# Fitting an antibody to a mycobacterial DUF3558 protein

How do you bind a surface that is greasy, polar and charged all at once? That is the problem at this site on the DUF3558 domain-containing protein from Mycobacterium. A loop offers prolines and a phenylalanine among hydroxyls and backbone groups, while the neighboring strands carry both glutamates and arginines. A side chain that suits one neighbor can easily offend the next.

Our binder is an antibody Fv. Every structure and every effect on binding here is a computational prediction, with nothing measured.

Here is the target: MATGKDPQQADCTWQNTATEESVSLTISNPGTALNNKLPAPSFPDTSRPGPDGMRYLGGGEVEFAAGNRVNTVQVAVLRLSPDDANAAAVKLAREIAPQVPR

Here is the starting design: VH: QVQLQQSGPRLVRPSQTLSLTCAISGDSVSNSIFIWNWIRQSPSRGLEWLGYTYYLDRWHNDYAVSVKSRITVNPDTSRNQFTLQLNSVTPEDTALYYCARLRTRRGFDYWGQGTLVTVSS VL: QSALTQPASVSGSPGQSITISCTGTSSDVSDLNYASWYQQHPDKAPKVLLYYATIRASGVSSRFSGSKSGNTASLTISGLQAEDQADYHCSSEVKDKGMVFGGGTKLTVL

Structure prediction before any mutation:
Amino acid sequence: MATGKDPQQADCTWQNTATEESVSLTISNPGTALNNKLPAPSFPDTSRPGPDGMRYLGGGEVEFAAGNRVNTVQVAVLRLSPDDANAAAVKLAREIAPQVPR
Amino acid sequence: QVQLQQSGPRLVRPSQTLSLTCAISGDSVSNSIFIWNWIRQSPSRGLEWLGYTYYLDRWHNDYAVSVKSRITVNPDTSRNQFTLQLNSVTPEDTALYYCARLRTRRGFDYWGQGTLVTVSS
Amino acid sequence: QSALTQPASVSGSPGQSITISCTGTSSDVSDLNYASWYQQHPDKAPKVLLYYATIRASGVSSRFSGSKSGNTASLTISGLQAEDQADYHCSSEVKDKGMVFGGGTKLTVL
């Protein structure tokens, strides 16, 4: 997992350089999602509701609350349909959520 | 790398229509994660959001109340650009006009270079 | 008058910390969950610093931090440097009005 410039915030990307397909994870700063709930949707809002209080942001990206933080995972795999990319992102978000530190 | 390149006239007479274009490179105006906005800046009012267009299953638009009766923002997918039209301008519409890309949750991450538009006779 | 109020100016010396406030001033202002902060140098377009009131945009120095409490969002710049001299803008969604910007704050580095 590659970290960002702030030790409280982290970014990780797993990339196939031949195809440029990737999976990305962002863990935001502590306290960005109080009570483990994503903040209310903004206006204008291009996201759509997902399972477990998550939001689909488009492009295979899912926003989820864990560790009282706003986090994202993105599955950017061109061979997957939008629905399959979203399902993969949800599956990864569920696997990662218990590991996100407060 | 995303770039927003603005074009359009810098002088417009009162009562005429102000028209500006924002050409997009490195991204698509129909990319459903992004919202394409016009924002203007003047000494008296600071930064003022004007309106947007974006595509999510269909084209969506909304406009600031202050200009809603006079404004249109249109996408042009064939040229990968979007436009501002502001009708019936007055000298109070004199401002530095920006186009900007918005990602929901992430703020305005890319801005055009700005176009100073003067409305005077 | 904007629905978001910022101080017109603030100043500080190199190495110090300063804080710029952004306060909702009308009954239509939400609780600033999606507040954003922008830095604007003279003759340049604004550059996003923070979103969700507290999350730094990619590539933004950790010297910039944000917080919120109720109807007030705050931007703090620590370790003040000469290049921090700029205008700073907050923005948020306001119900039925769309995106609104504060009046802006001119930061002078002495």

Numbering runs sequentially along each chain, without an antibody scheme. I call binder residues heavy or light; residues with neither label belong to the target.

## The heavy-chain loops

We begin in CDR-H3, with T to V at heavy position 104 and R to G at heavy position 106. Taken as a pair, they are predicted to be binding-neutral, so we keep the starting design. The valine trades a hydrogen bond to the P44 backbone for packing against T46, and the glycine gives up a salt bridge to E61. Light R56 also picks up Q9. Either those polar contacts are worth little, or the gains offset them.

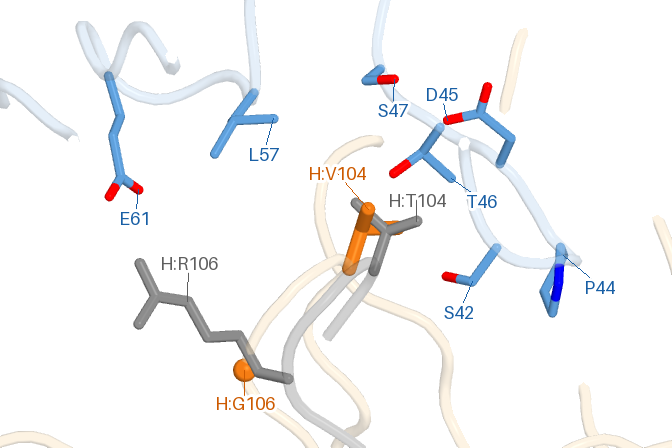
T to V at heavy position 104 and R to G at heavy position 106 near P44, T46 and E61, with old side chains gray, new ones orange and target residues blue. Only one of the repeated predictions is pictured each time, with dashes for its possible hydrogen bonds; the description keeps to bonds found in a majority of the models.

Next is I to R at heavy position 33, which would seem to leave predicted affinity where it was. The isoleucine rests against G58; the arginine covers G58 and G59 and forms a salt bridge with E61. Why no benefit? Perhaps the cost of pulling charges out of water cancels their attraction. We keep the isoleucine.

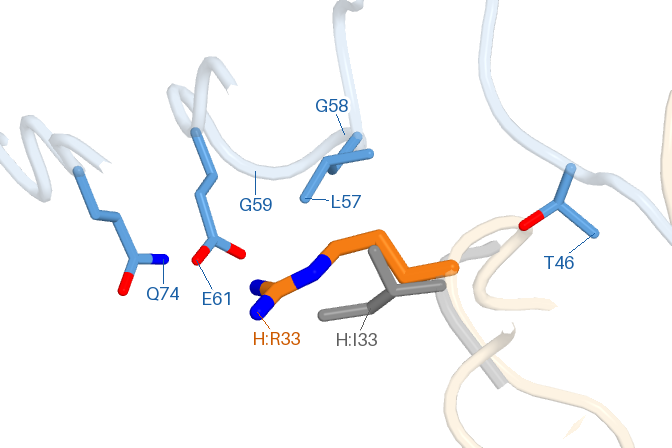
I to R at heavy position 33, with G58, G59 and E61.

We evaluate I to H at heavy position 35, and it hurts modelled binding. The isoleucine lies against P44 and T46. A polar ring may suit that spot poorly, but the variant cannot be placed reliably on the target, so we have no new contacts to explain the result.

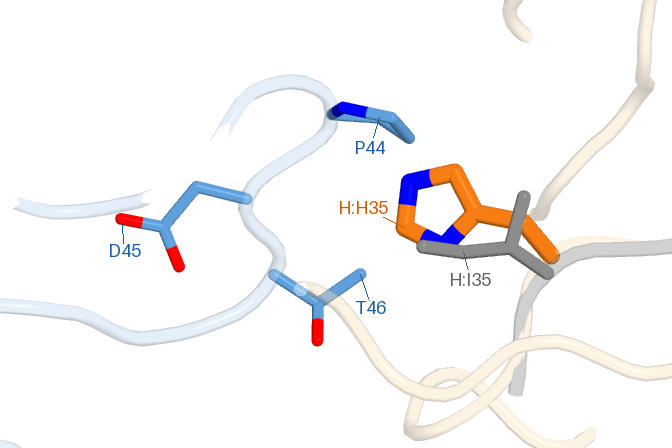
I to H at heavy position 35, laid onto the earlier design's pose beside P44, D45 and T46.

Against this target, R to H at heavy position 106 makes for a better predicted binder. A hydrogen bond to E61 replaces the salt bridge, and neighboring heavy R105 settles against L57. Together with the earlier glycine variant, this suggests that arginine is dispensable here and the more compact histidine fits better. This becomes the best design so far.

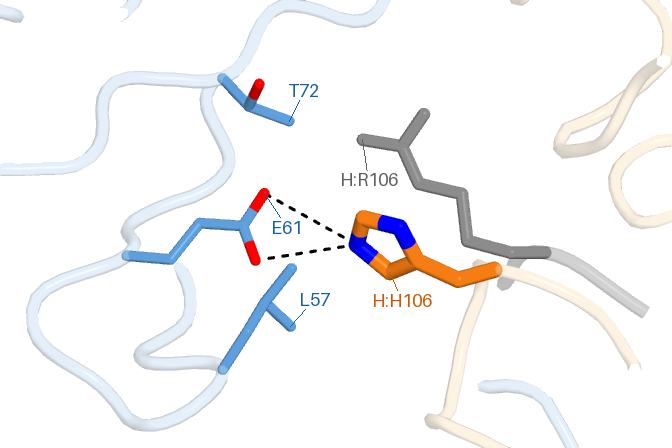
R to H at heavy position 106, with L57 and E61.

## Both chains along the proline-rich loop

Now we change both chains: I to W at heavy position 33 and E to H at light position 93. The computed outcome is essentially no change, and neither mutation is kept. The tryptophan spreads beyond G58 to T46, R48, Y56 and L57, and its backbone bonds to T46. The histidine still touches F43 but loses the glutamate's S42 contact and its hydrogen bond to the F43 backbone. A gain could be hiding a loss; we cannot separate them.

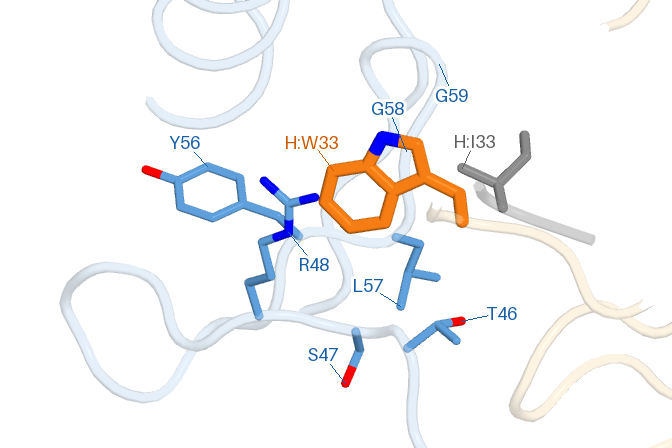
I to W at heavy position 33, with T46, R48, Y56, L57 and G58.

Once we make Y to F at light position 34, the binder is expected to grip about as tightly as the best design so far. Without the hydroxyl, hydrogen bonds to the P39 and A40 backbone disappear, but the ring lies along P39, A40 and P41. That suggests the ring matters more than its hydroxyl. The tyrosine stays.

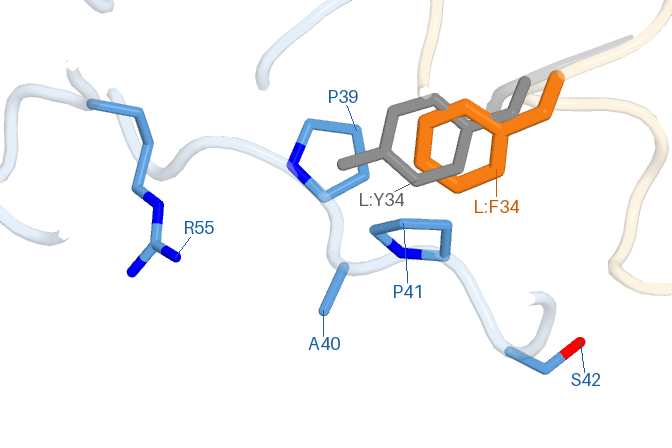
Y to F at light position 34, with P39, A40, P41 and S42.

Taken on its own, Y to N at heavy position 54 appears to disfavor binding in the model. The tyrosine covers P44 and T46, whereas asparagine only grazes T46. Across the interface, light Y34 also loses its hold on A40 and P41. Aromatic rings pack well against proline, and a short amide probably cannot replace that surface.

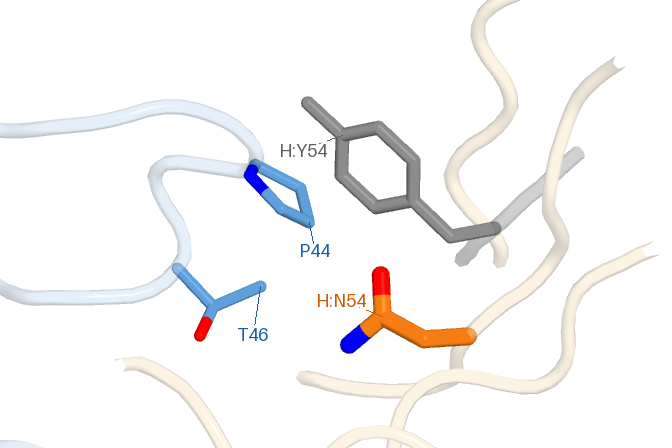
Y to N at heavy position 54, with P44 and T46.

What about N to V at light position 33? It would seem to leave predicted affinity higher, and we carry it forward. Both side chains touch P39, but nonpolar valine is plausibly the better partner for a proline ring. Heavy T104 also gains hydrogen bonds to T46, so some of the benefit may be indirect.

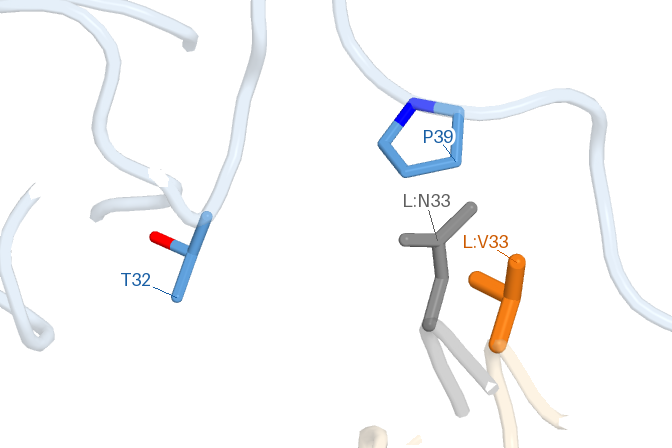
N to V at light position 33, with T32 and P39.

We test L to I at heavy position 56, which neither helps nor hurts computed binding. Leucine only brushes D45 and T46; isoleucine sits against T46, and heavy D57 gains a salt bridge to R48. However, heavy Y54 loses its P44 contact. This looks like an even trade, and we keep the leucine.

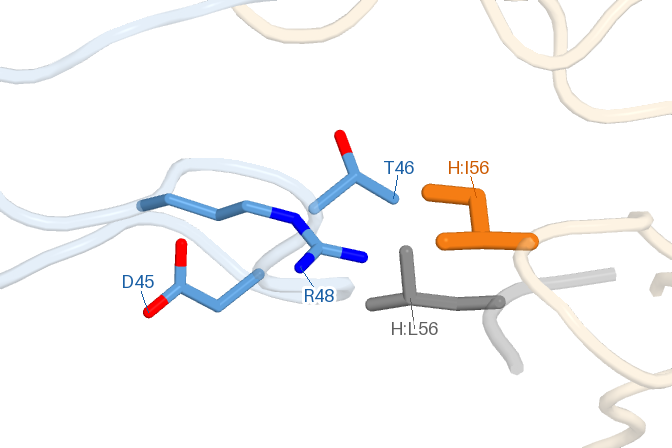
L to I at heavy position 56, with D45, T46 and R48.

Against the target, Y to K at light position 34 makes for a worse predicted binder. Lysine keeps the hydrogen bond to the A40 backbone and adds one to the P41 backbone, but no longer packs against P41. Remember that phenylalanine holds its own here without any such bonds. Both results point toward aromatic packing as the thing that counts.

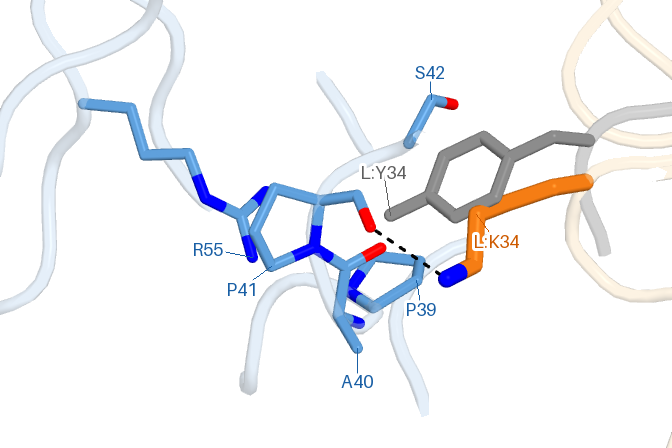
Y to K at light position 34, with A40, P41 and S42.

## CDR-H3 and the surroundings of P44

Back in CDR-H3, we make R to N at heavy position 105. The predicted outcome is an improvement. The arginine looks well connected, with salt bridges to D45 and E63 and hydrogen bonds to S42 and S47, yet it also sits near the positive R55. Asparagine hydrogen bonds to S42 and E63 without bringing a charge, so relief from repulsion is a reasonable explanation. This is now the best design so far.

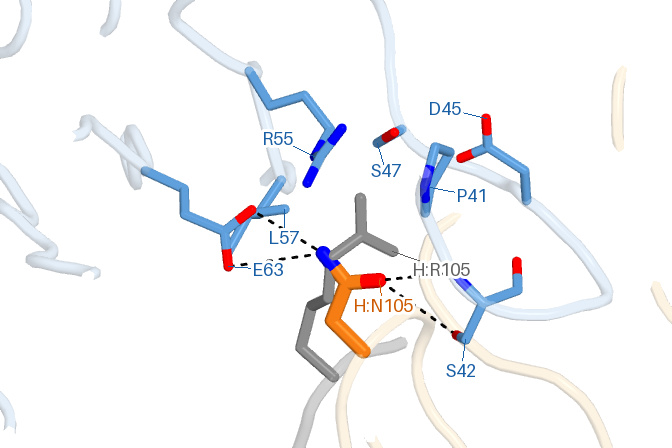
R to N at heavy position 105, with S42, D45, R55 and E63.

Once we make Y to G at heavy position 52, the binder is expected to grip far more loosely. The tyrosine rests against P44, while glycine makes no lasting contact. Removing the ring probably leaves a gap beside the proline, and may loosen CDR-H2 as well.

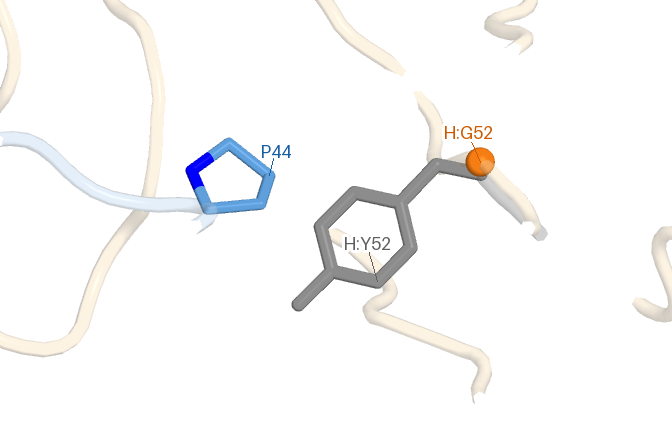
Y to G at heavy position 52, with P44.

Now take Y to P at heavy position 52 with V to F at light position 33. Together, they appear to disfavor modelled binding strongly, and both are set aside. Proline loses the tyrosine's P44 contact, while phenylalanine touches P39 as valine does. Given the glycine result, the missing tyrosine is the likelier cause, though this pair cannot tell us what the phenylalanine does alone.

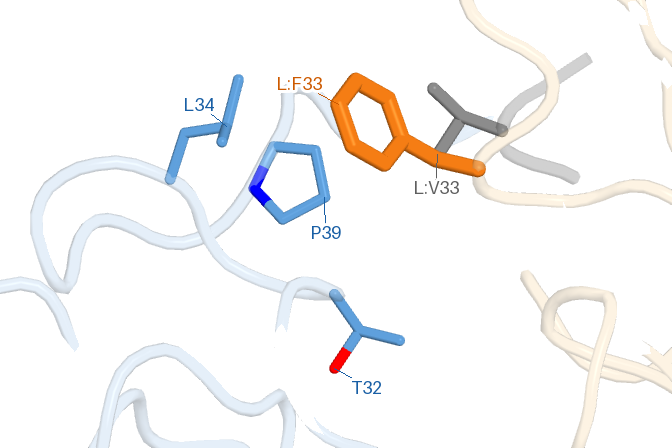
V to F at light position 33, with T32, L34 and P39.

## CDR-L2 and the third loop of each chain

It would seem that T to S at light position 54 leaves computed affinity about the same. Serine keeps a side-chain hydrogen bond to N29, but loses threonine's backbone bond and packing there. The methyl group apparently adds little, or contacts gained elsewhere compensate. We stay with threonine.

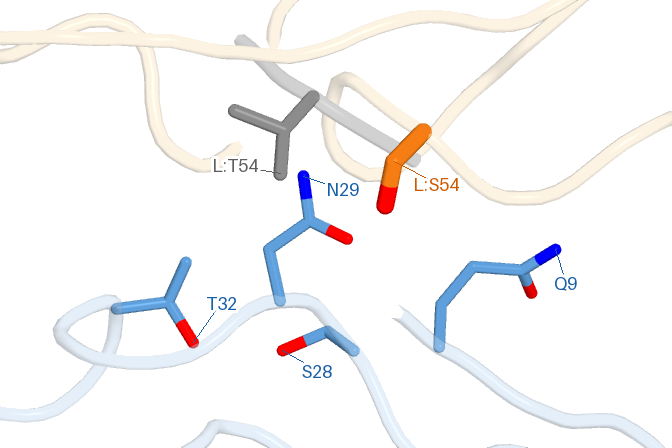
T to S at light position 54, with S28, N29 and T32.

We evaluate T to N at heavy position 104 alongside M to F at light position 99, and the pair helps predicted binding, so both are kept. Threonine hydrogen bonds to T46 and the P44 backbone; asparagine bonds to S42 and T46. Methionine has no stable target contact, whereas phenylalanine reaches F43, which heavy Y52 now touches too. Polar matching and aromatic packing are both plausible contributors, and neither mutation can claim the credit alone.

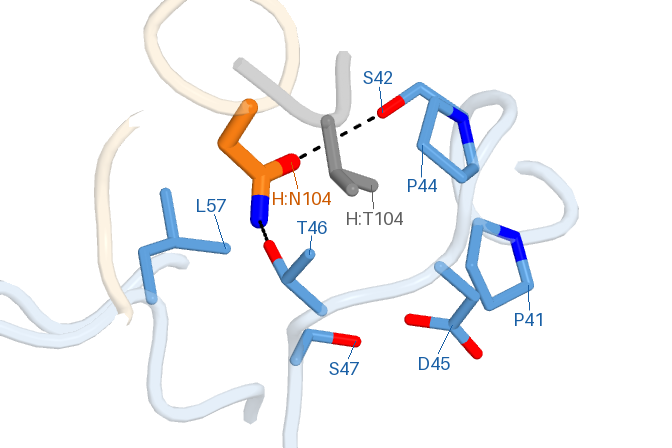
T to N at heavy position 104, with S42, P44 and T46.

## The whole interface

That variant is our best overall, predicted to bind far better than the start, with a confidently modelled interface. It carries heavy N104, N105 and H106, plus light V33 and F99.

Here is its sequence: VH: QVQLQQSGPRLVRPSQTLSLTCAISGDSVSNSIFIWNWIRQSPSRGLEWLGYTYYLDRWHNDYAVSVKSRITVNPDTSRNQFTLQLNSVTPEDTALYYCARLRNNHGFDYWGQGTLVTVSS VL: QSALTQPASVSGSPGQSITISCTGTSSDVSDLVYASWYQQHPDKAPKVLLYYATIRASGVSSRFSGSKSGNTASLTISGLQAEDQADYHCSSEVKDKGFVFGGGTKLTVL

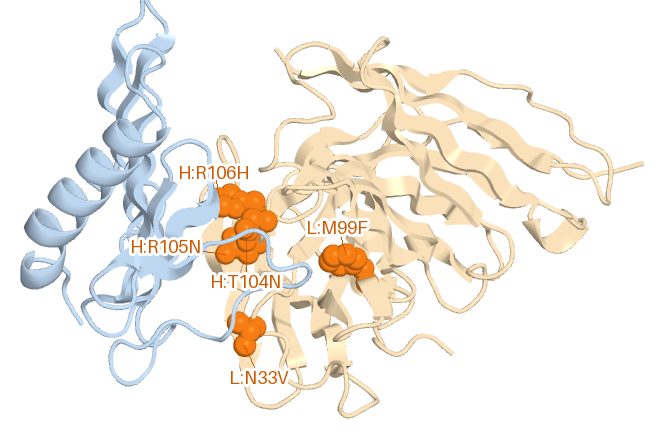
The final complex, with the target pale blue, the binder pale orange and side chains that differ from the start as orange spheres.

So what does this target want? The predictions favor nonpolar cover for its prolines: heavy Y52, Y54 and I35 against P44, an aromatic ring at light position 34 against P41, and valine at light position 33 against P39. Facing E63 and E61, they favor compact hydrogen-bonding side chains, heavy N105 and H106, over arginines, although heavy R103 and D57 retain salt bridges to E61 and R48. They also favor, as a pair, heavy N104 beside S42 and T46 and light F99 against F43.

They offer no clear reward for larger side chains at heavy position 33. They argue against histidine at heavy position 35, and against giving up the rings at light position 34, heavy position 54 and, above all, heavy position 52.